The target is a DUF86 domain-containing protein from Bacillota.

Target sequence: MVNKDVITRRLSNLEEYYHDLANIQNDITSDQLFNDKIKRRYIERTLQMAIESCLDIAGHIISYSGFREPISNQDTFQILIEENIVDSHLGERLKKMAKFRNIIVHDYAIIDPEIVHSIVKNNISDLREFSIIIKKTYLD

Starting binder sequence: MSELERMVQSQVKVAEVFLSPKNAEKFVEEAKEVLEYDAANDGDGGDAGQEERIERVRKALLKIYFALLAQ

Computed backbone of the complex, before any changes:
């Protein structure tokens, strides 16, 4: 059985980051991200922290449940697919977010502001979906 | 590695993350064609600054990326 207090704290962090991104989702434009490097880096960092929260939750579940060891961040979500904790549609999208997080962290090249804008508009719902599934599976 | 090359590499990495494997390969092919066209026109005595050249290539690659993403 997973540690519910750890899950609750990690989900609280994830939900905070998701809500920060969701609050700006309808107000942000690609022109604003071109013109405001500080705001762009804030959004990239918030995305990074949200994705890392998902990875931390998944890693806790894997370790506590005795599942196979992941070989990469994206393999962490593959294990959750294999164990039927997330379906393949969500799991494959979370793998993409883990790969994107690697670009943020390990690639000092500036990610194009239009790509960051697209991710905020179209891809942050994966974070919310993950939170809902983990709550239902482990906290209820 | 030049600034142009760094920008192209960054966009290829993003394309490989979000596009299907087939469309990521197509993105790389089309990006090469953009770069070949850019190099040929720069050699024809174009007087655009390096920054303007990079911006033109960046916008061309973004159009390709979003077109393939929508598929």
């Amino acid at each position: 059985m997973v540690n519910k207090d750890v899950i609750t704290r990690r989900l609280s962090n994830l939900e905070e980051y998701y809500h920060d991104l969701a609050n700006i989702q309808n107000d942000i434009t690609s022109d604003q991200l071109f013109n405001d490097k500080i705001k762009r880096r804030y959004i990239e960092r918030t995305l990074q922290m949200a994705i890392e929260s998902c990875l931390d939750i998944a890693g806790h579940i894997i370790s506590y449940s005795g599942f196979r060891e992941p070989i990469s961040n994206q393999d962490t979500f593959q294990i959750l697919i294999e164990e039927n904790i997330v379906d393949s549609h969500l799991g494959e999208r979370l793998k993409k977010m883990a790969k994107f997080r690697n670009i943020i962290v390990h690639d000092y090249a500036i990610i194009d502001p239009e790509i960051v804008h697209s991710i905020v508009k179209n891809n942050i719902s994966d974070l919310r979906e993950f939170s809902i599934i983990i709550k239902k599976t482990y906290l209820d | 590695m030049s600034e142009l090359e760094r920008m192209v590499q960054s966009q290829v990495k993003v394309a490989e993350v979000f596009l299907s494997p087939k469309n990521a390969e197509k993105f790389v092919e089309e990006a090469k064609e953009v770069l070949e066209y850019d190099a040929a026109n720069d050699g024809d005595g174009g007087d655009a600054g390096q920054e303007e050249r990079i911006e033109r290539v960046r916008k061309a690659l973004l159009k390709i990326y979003f077109a393939l993403l929508a598929q």

All structures and binding effects here are computed, not measured.

## Variant 1

The binder mutation is R to E at position 58, in helix 3; predicted binding is diminished. R58 rests against target F34 and forms a salt bridge with target D112. Glutamate loses both and brings a negative charge beside D112, so repulsion probably contributes. The starting design remains the running best.

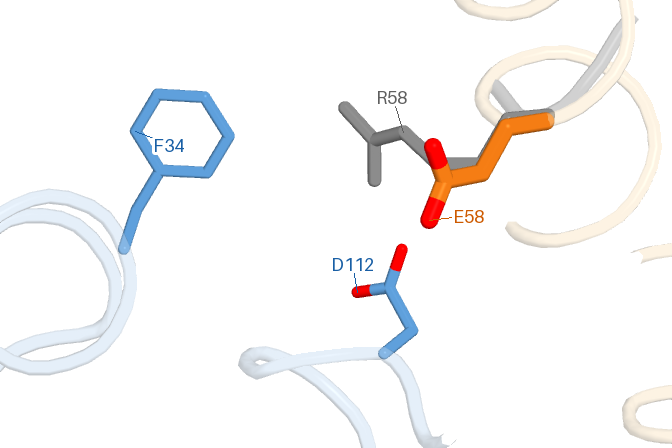
R to E at binder position 58 near target F34 and D112, with the old side chain gray, the new one orange and target residues blue. Only one of the repeated predictions is pictured each time, with dashes for its possible hydrogen bonds; the text counts only contacts that most of the models share.

## Variant 2

With F to Q at position 18 and L to Q at position 69, predicted affinity is sharply down. Binder F18, in helix 1, sits against target F100 and I119, while L69, in helix 3, only grazes target S118. The variant has no reliable modelled placement. Glutamine is probably a poor partner for the hydrophobic pair, though either mutation could contribute.

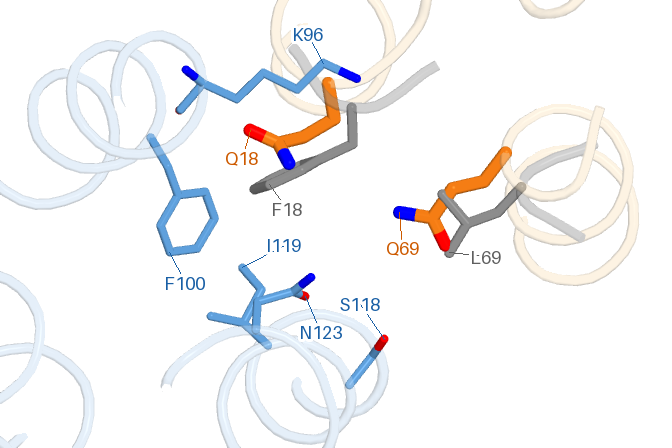
F to Q at 18 and L to Q at 69, with target K96, F100, S118, I119 and N123.

## Variant 3

Pairing V to E at position 17 with F to A at position 18 seems to hurt predicted binding badly. Binder V17, in helix 1, lies against target K96 and K99. Glutamate could in principle pair with those lysines, but alanine removes the neighboring aromatic ring, and no dependable pose emerges. The two effects cannot be separated.

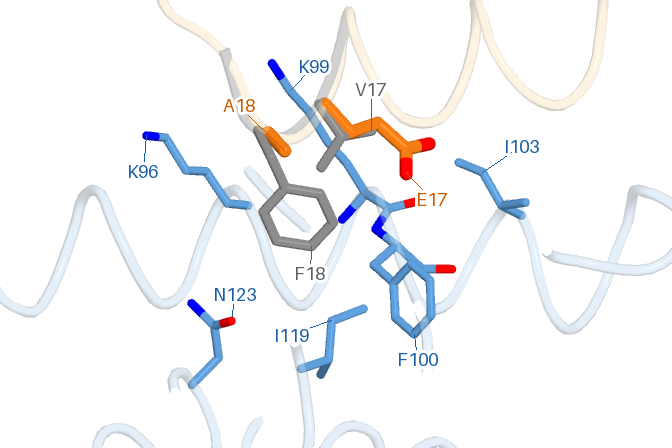
V to E at 17 and F to A at 18, laid onto the earlier pose, with target K96, K99, F100, I103, I119 and N123.

## Variant 4

The mutations are F to Y at position 18 and R to K at position 58; predicted binding is greatly diminished. Tyrosine still meets target F100 and I119, and binder R6 gains target A109. Lysine loses target F34 and the D112 salt bridge despite its positive charge. A hydroxyl in hydrophobic surroundings and a shorter cation could both be costly.

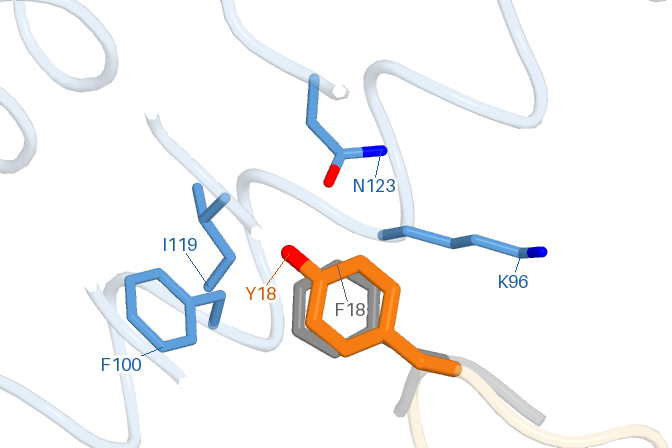
F to Y at 18, with target K96, F100, I119 and N123.

## Variant 5

With K to H at position 13 and F to L at position 66, predicted affinity falls steeply. In helix 1, histidine keeps target I103 but loses the salt bridge to target D107. In helix 3, leucine loses the ring's contacts with target E114 and S118. Binder L62 also comes away from target I115, so the damage may be spread across both helices.

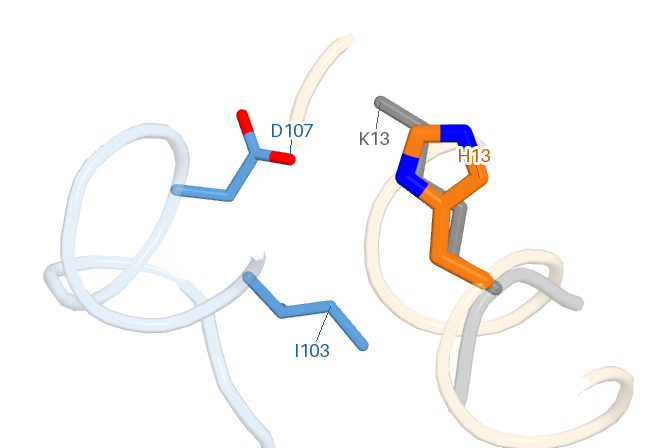
K to H at 13, with target I103 and D107.

## Variant 6

Changing K to R at position 13 seems not to matter for predicted binding. Arginine keeps target I103 without bridging to D107. That salt bridge therefore looks dispensable here, which casts suspicion on position 66 in the previous variant. The starting design is retained.

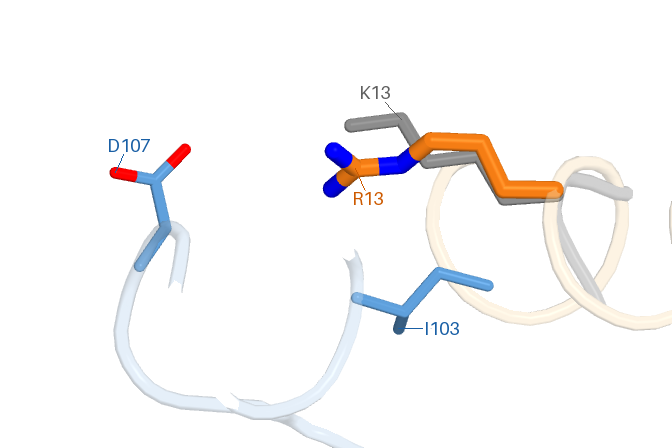
K to R at 13, with target I103 and D107.

## Variant 7

The mutation is F to E at position 18; predicted binding is greatly diminished. This change alone leaves the binder without a trustworthy pose. Target F100 and I119 probably need a hydrophobic partner, and burying a carboxylate against them would cost its favorable interactions with water.

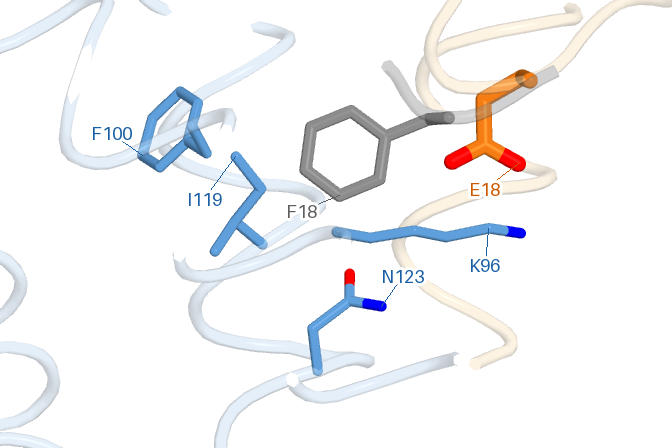
F to E at 18, laid onto the earlier pose, with target K96, F100, I119 and N123.

## Variant 8

With S to V at position 10 and V to I at position 17, predicted affinity is up. In helix 1, serine only brushes the target, whereas valine settles against target D107 and I110. Isoleucine keeps target K96 and K99 and extends to I103. Binder M7 also gains target I110. Fuller nonpolar packing plausibly explains the gain, though neither mutation is tested alone. Both enter the running best.

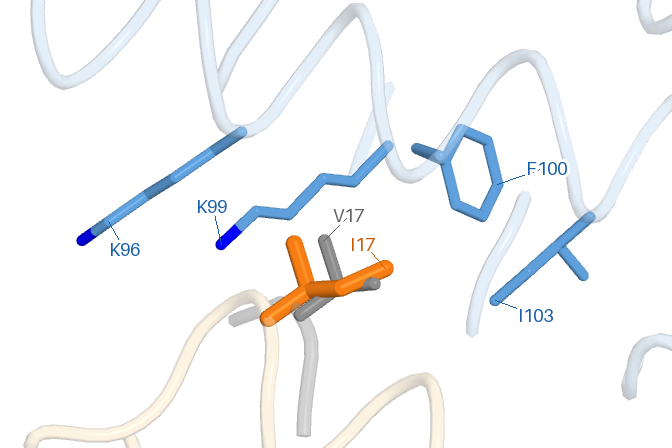
V to I at 17, with target K96, K99, F100 and I103.

## Variant 9

Changing R to A at position 6, in helix 1, seems to make little difference to predicted binding. Arginine bridges to target D107 and leans on I110; alanine merely skims target A109. Binder M7 and V10 also lose I110. The contacts do not explain this tolerance. The running best keeps R6.

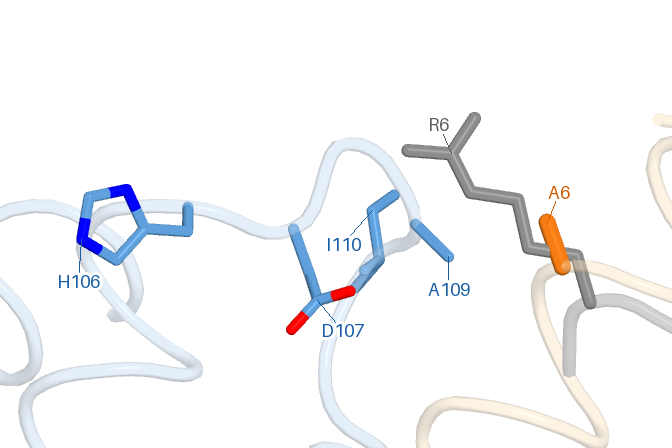
R to A at 6, with target H106, D107, A109 and I110.

## Variant 10

The mutation is E to D at position 16, in helix 1; predicted binding is preserved. Neither acid makes lasting contact with the target, which probably makes the shortening harmless. Binder F66 picks up target I115 without evident benefit. The mutation is not kept.

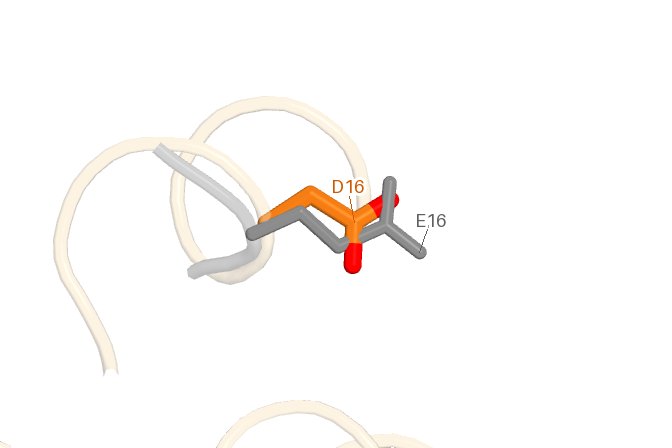
E to D at 16, with no target residue close enough to draw.

## Variant 11

With Q to F at position 11, in helix 1, predicted affinity rises. Glutamine hardly reaches target D112 and I115, while phenylalanine lies against both. Covering I115 with a broad nonpolar ring probably outweighs two contacts lost elsewhere, binder M7 with target I110 and binder L62 with I115. F11 joins V10 and I17 in the running best.

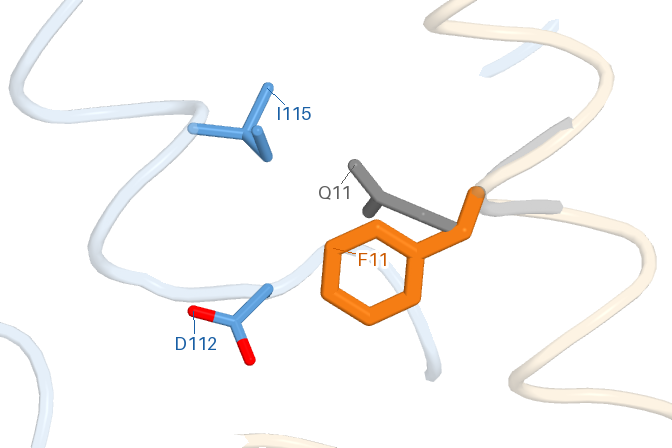
Q to F at 11, with target D112 and I115.

## Variant 12

Combining Y to I at position 65 with F to T at position 66 seems to hurt predicted binding severely. In helix 3, tyrosine covers target I115 and phenylalanine meets target E114 and S118. Neither replacement holds a contact. These smaller, β-branched residues probably lack the reach, and they also favor helices less. Both are discarded.

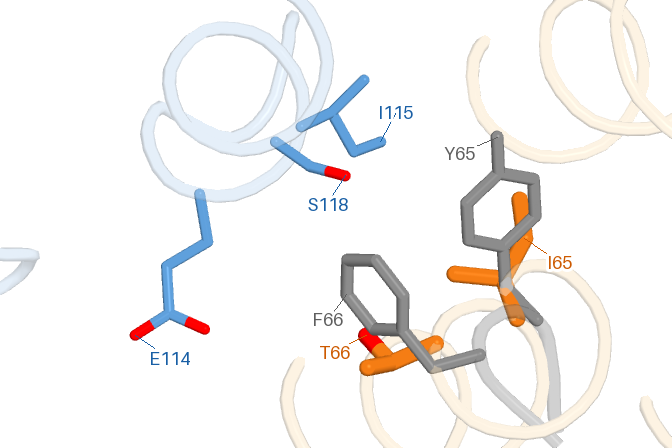
Y to I at 65 and F to T at 66, with target E114, I115 and S118.

## Variant 13

The mutations are F to V at position 18 and F to S at position 66; predicted binding is greatly diminished. The rings contact target K96, F100 and I119 from helix 1, and E114 and S118 from helix 3. Without them, the binder cannot be placed with confidence. Valine may be too small despite being hydrophobic, but serine could share the blame.

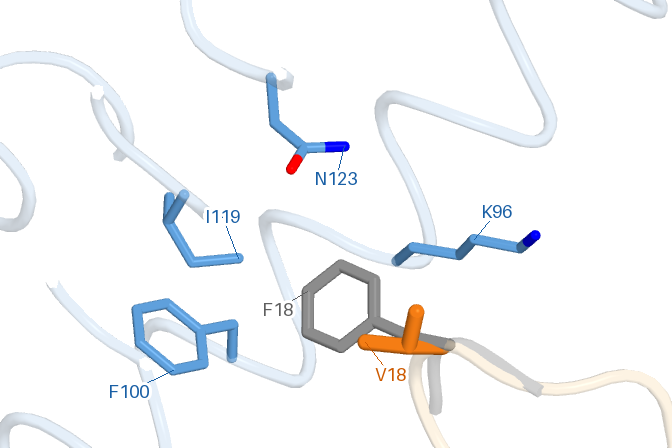
F to V at 18, laid onto the earlier pose, with target K96, F100, I119 and N123.

## Variant 14

With A to E at position 40, in helix 2, and G to E at position 45, in a loop, predicted affinity is flat. Neither position steadily touches the target before or after, so the added charges probably have little to act on. The running best stands.

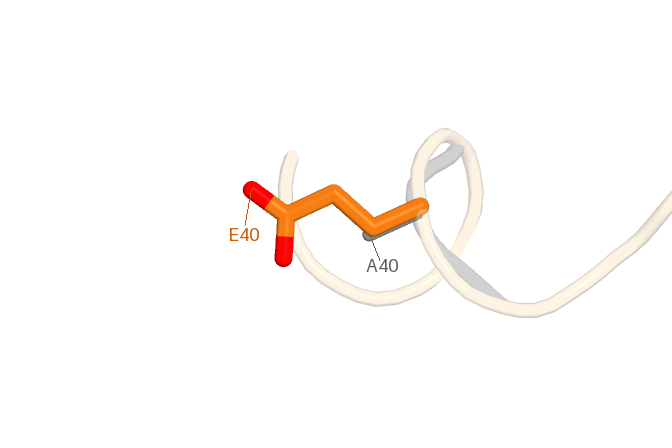
A to E at 40, with no target residue close enough to draw.

## Variant 15

Pairing M to L at position 7 with R to H at position 58 seems to hurt predicted binding considerably. In helix 1, leucine grazes target I110 much as methionine does. Histidine trades the salt bridge with target D112 for a hydrogen bond, while binder V10 loses target I111 and binder F11 loses D112. A mostly neutral ring may be a poor substitute for arginine, though neither mutation is isolated.

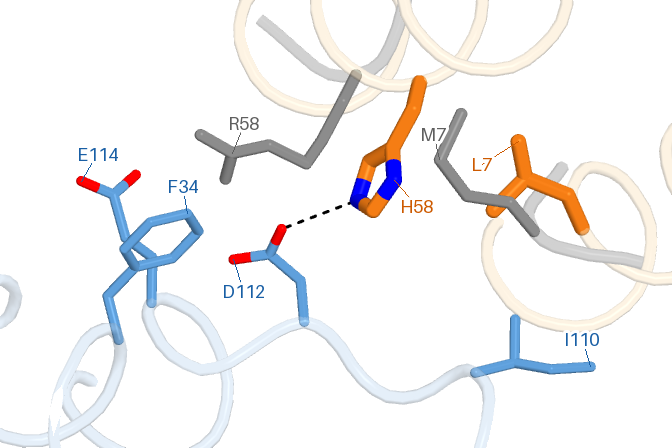
M to L at 7 and R to H at 58, with target F34, I110, D112 and E114.

## Variant 16

The mutations are V to N at position 10 and F to N at position 11; predicted binding is greatly diminished. Close packing on target D107, I110, I111, D112 and I115 gives way to glancing contacts with A109, I110, D112 and I115. Binder K13 loses target I103, although binder L62 regains I115. Small polar amides probably cover this isoleucine-rich surface poorly. Neither is kept.

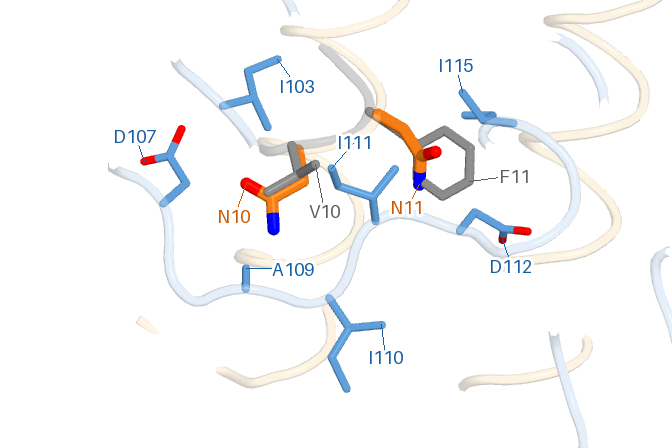
V to N at 10 and F to N at 11, with target I103, D107, A109, I110, I111, D112 and I115.

## What the target wants

The best design overall is variant 11, carrying V10, F11 and I17, with a confidently modelled interface and better predicted binding than the start.

Final binder sequence: MSELERMVQVFVKVAEIFLSPKNAEKFVEEAKEVLEYDAANDGDGGDAGQEERIERVRKALLKIYFALLAQ

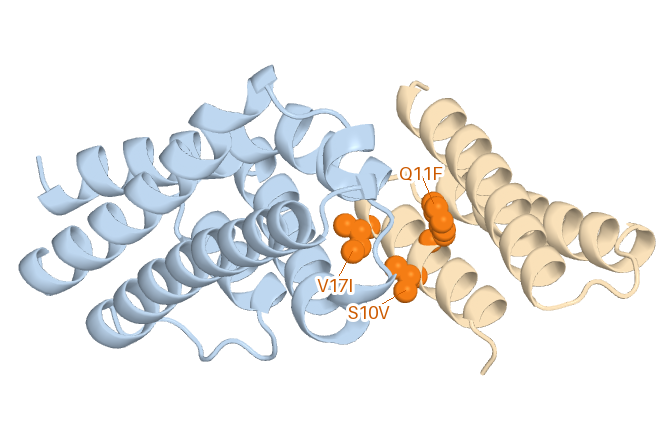
The final complex, with the target pale blue, the binder pale orange and side chains that differ from the start as orange spheres.

The predictions favor a hydrophobic face on binder helix 1. Phenylalanine at 18 meets target F100 and I119, and phenylalanine at 11 covers target I115, alongside the untested binder V14. Valine at 10 and isoleucine at 17, favored as a pair, pack against target I110 and I111 and against K96, K99, F100 and I103, respectively.

On helix 3, they favor arginine at 58 opposite target D112 and aromatic rings at 65 and 66 over target I115, E114 and S118, although the rings are only changed in combinations. Binder L62, also untested, rests on target D112 and E114.

Binder positions 6, 16, 40 and 45 tolerate the changes tried, and 13 accepts arginine, so neither salt bridge to target D107 appears essential on its own. The predictions argue most directly against acids at 18 and 58 and, on the evidence of paired mutations, against small polar residues at 10 and 11 or smaller side chains in place of the interface rings.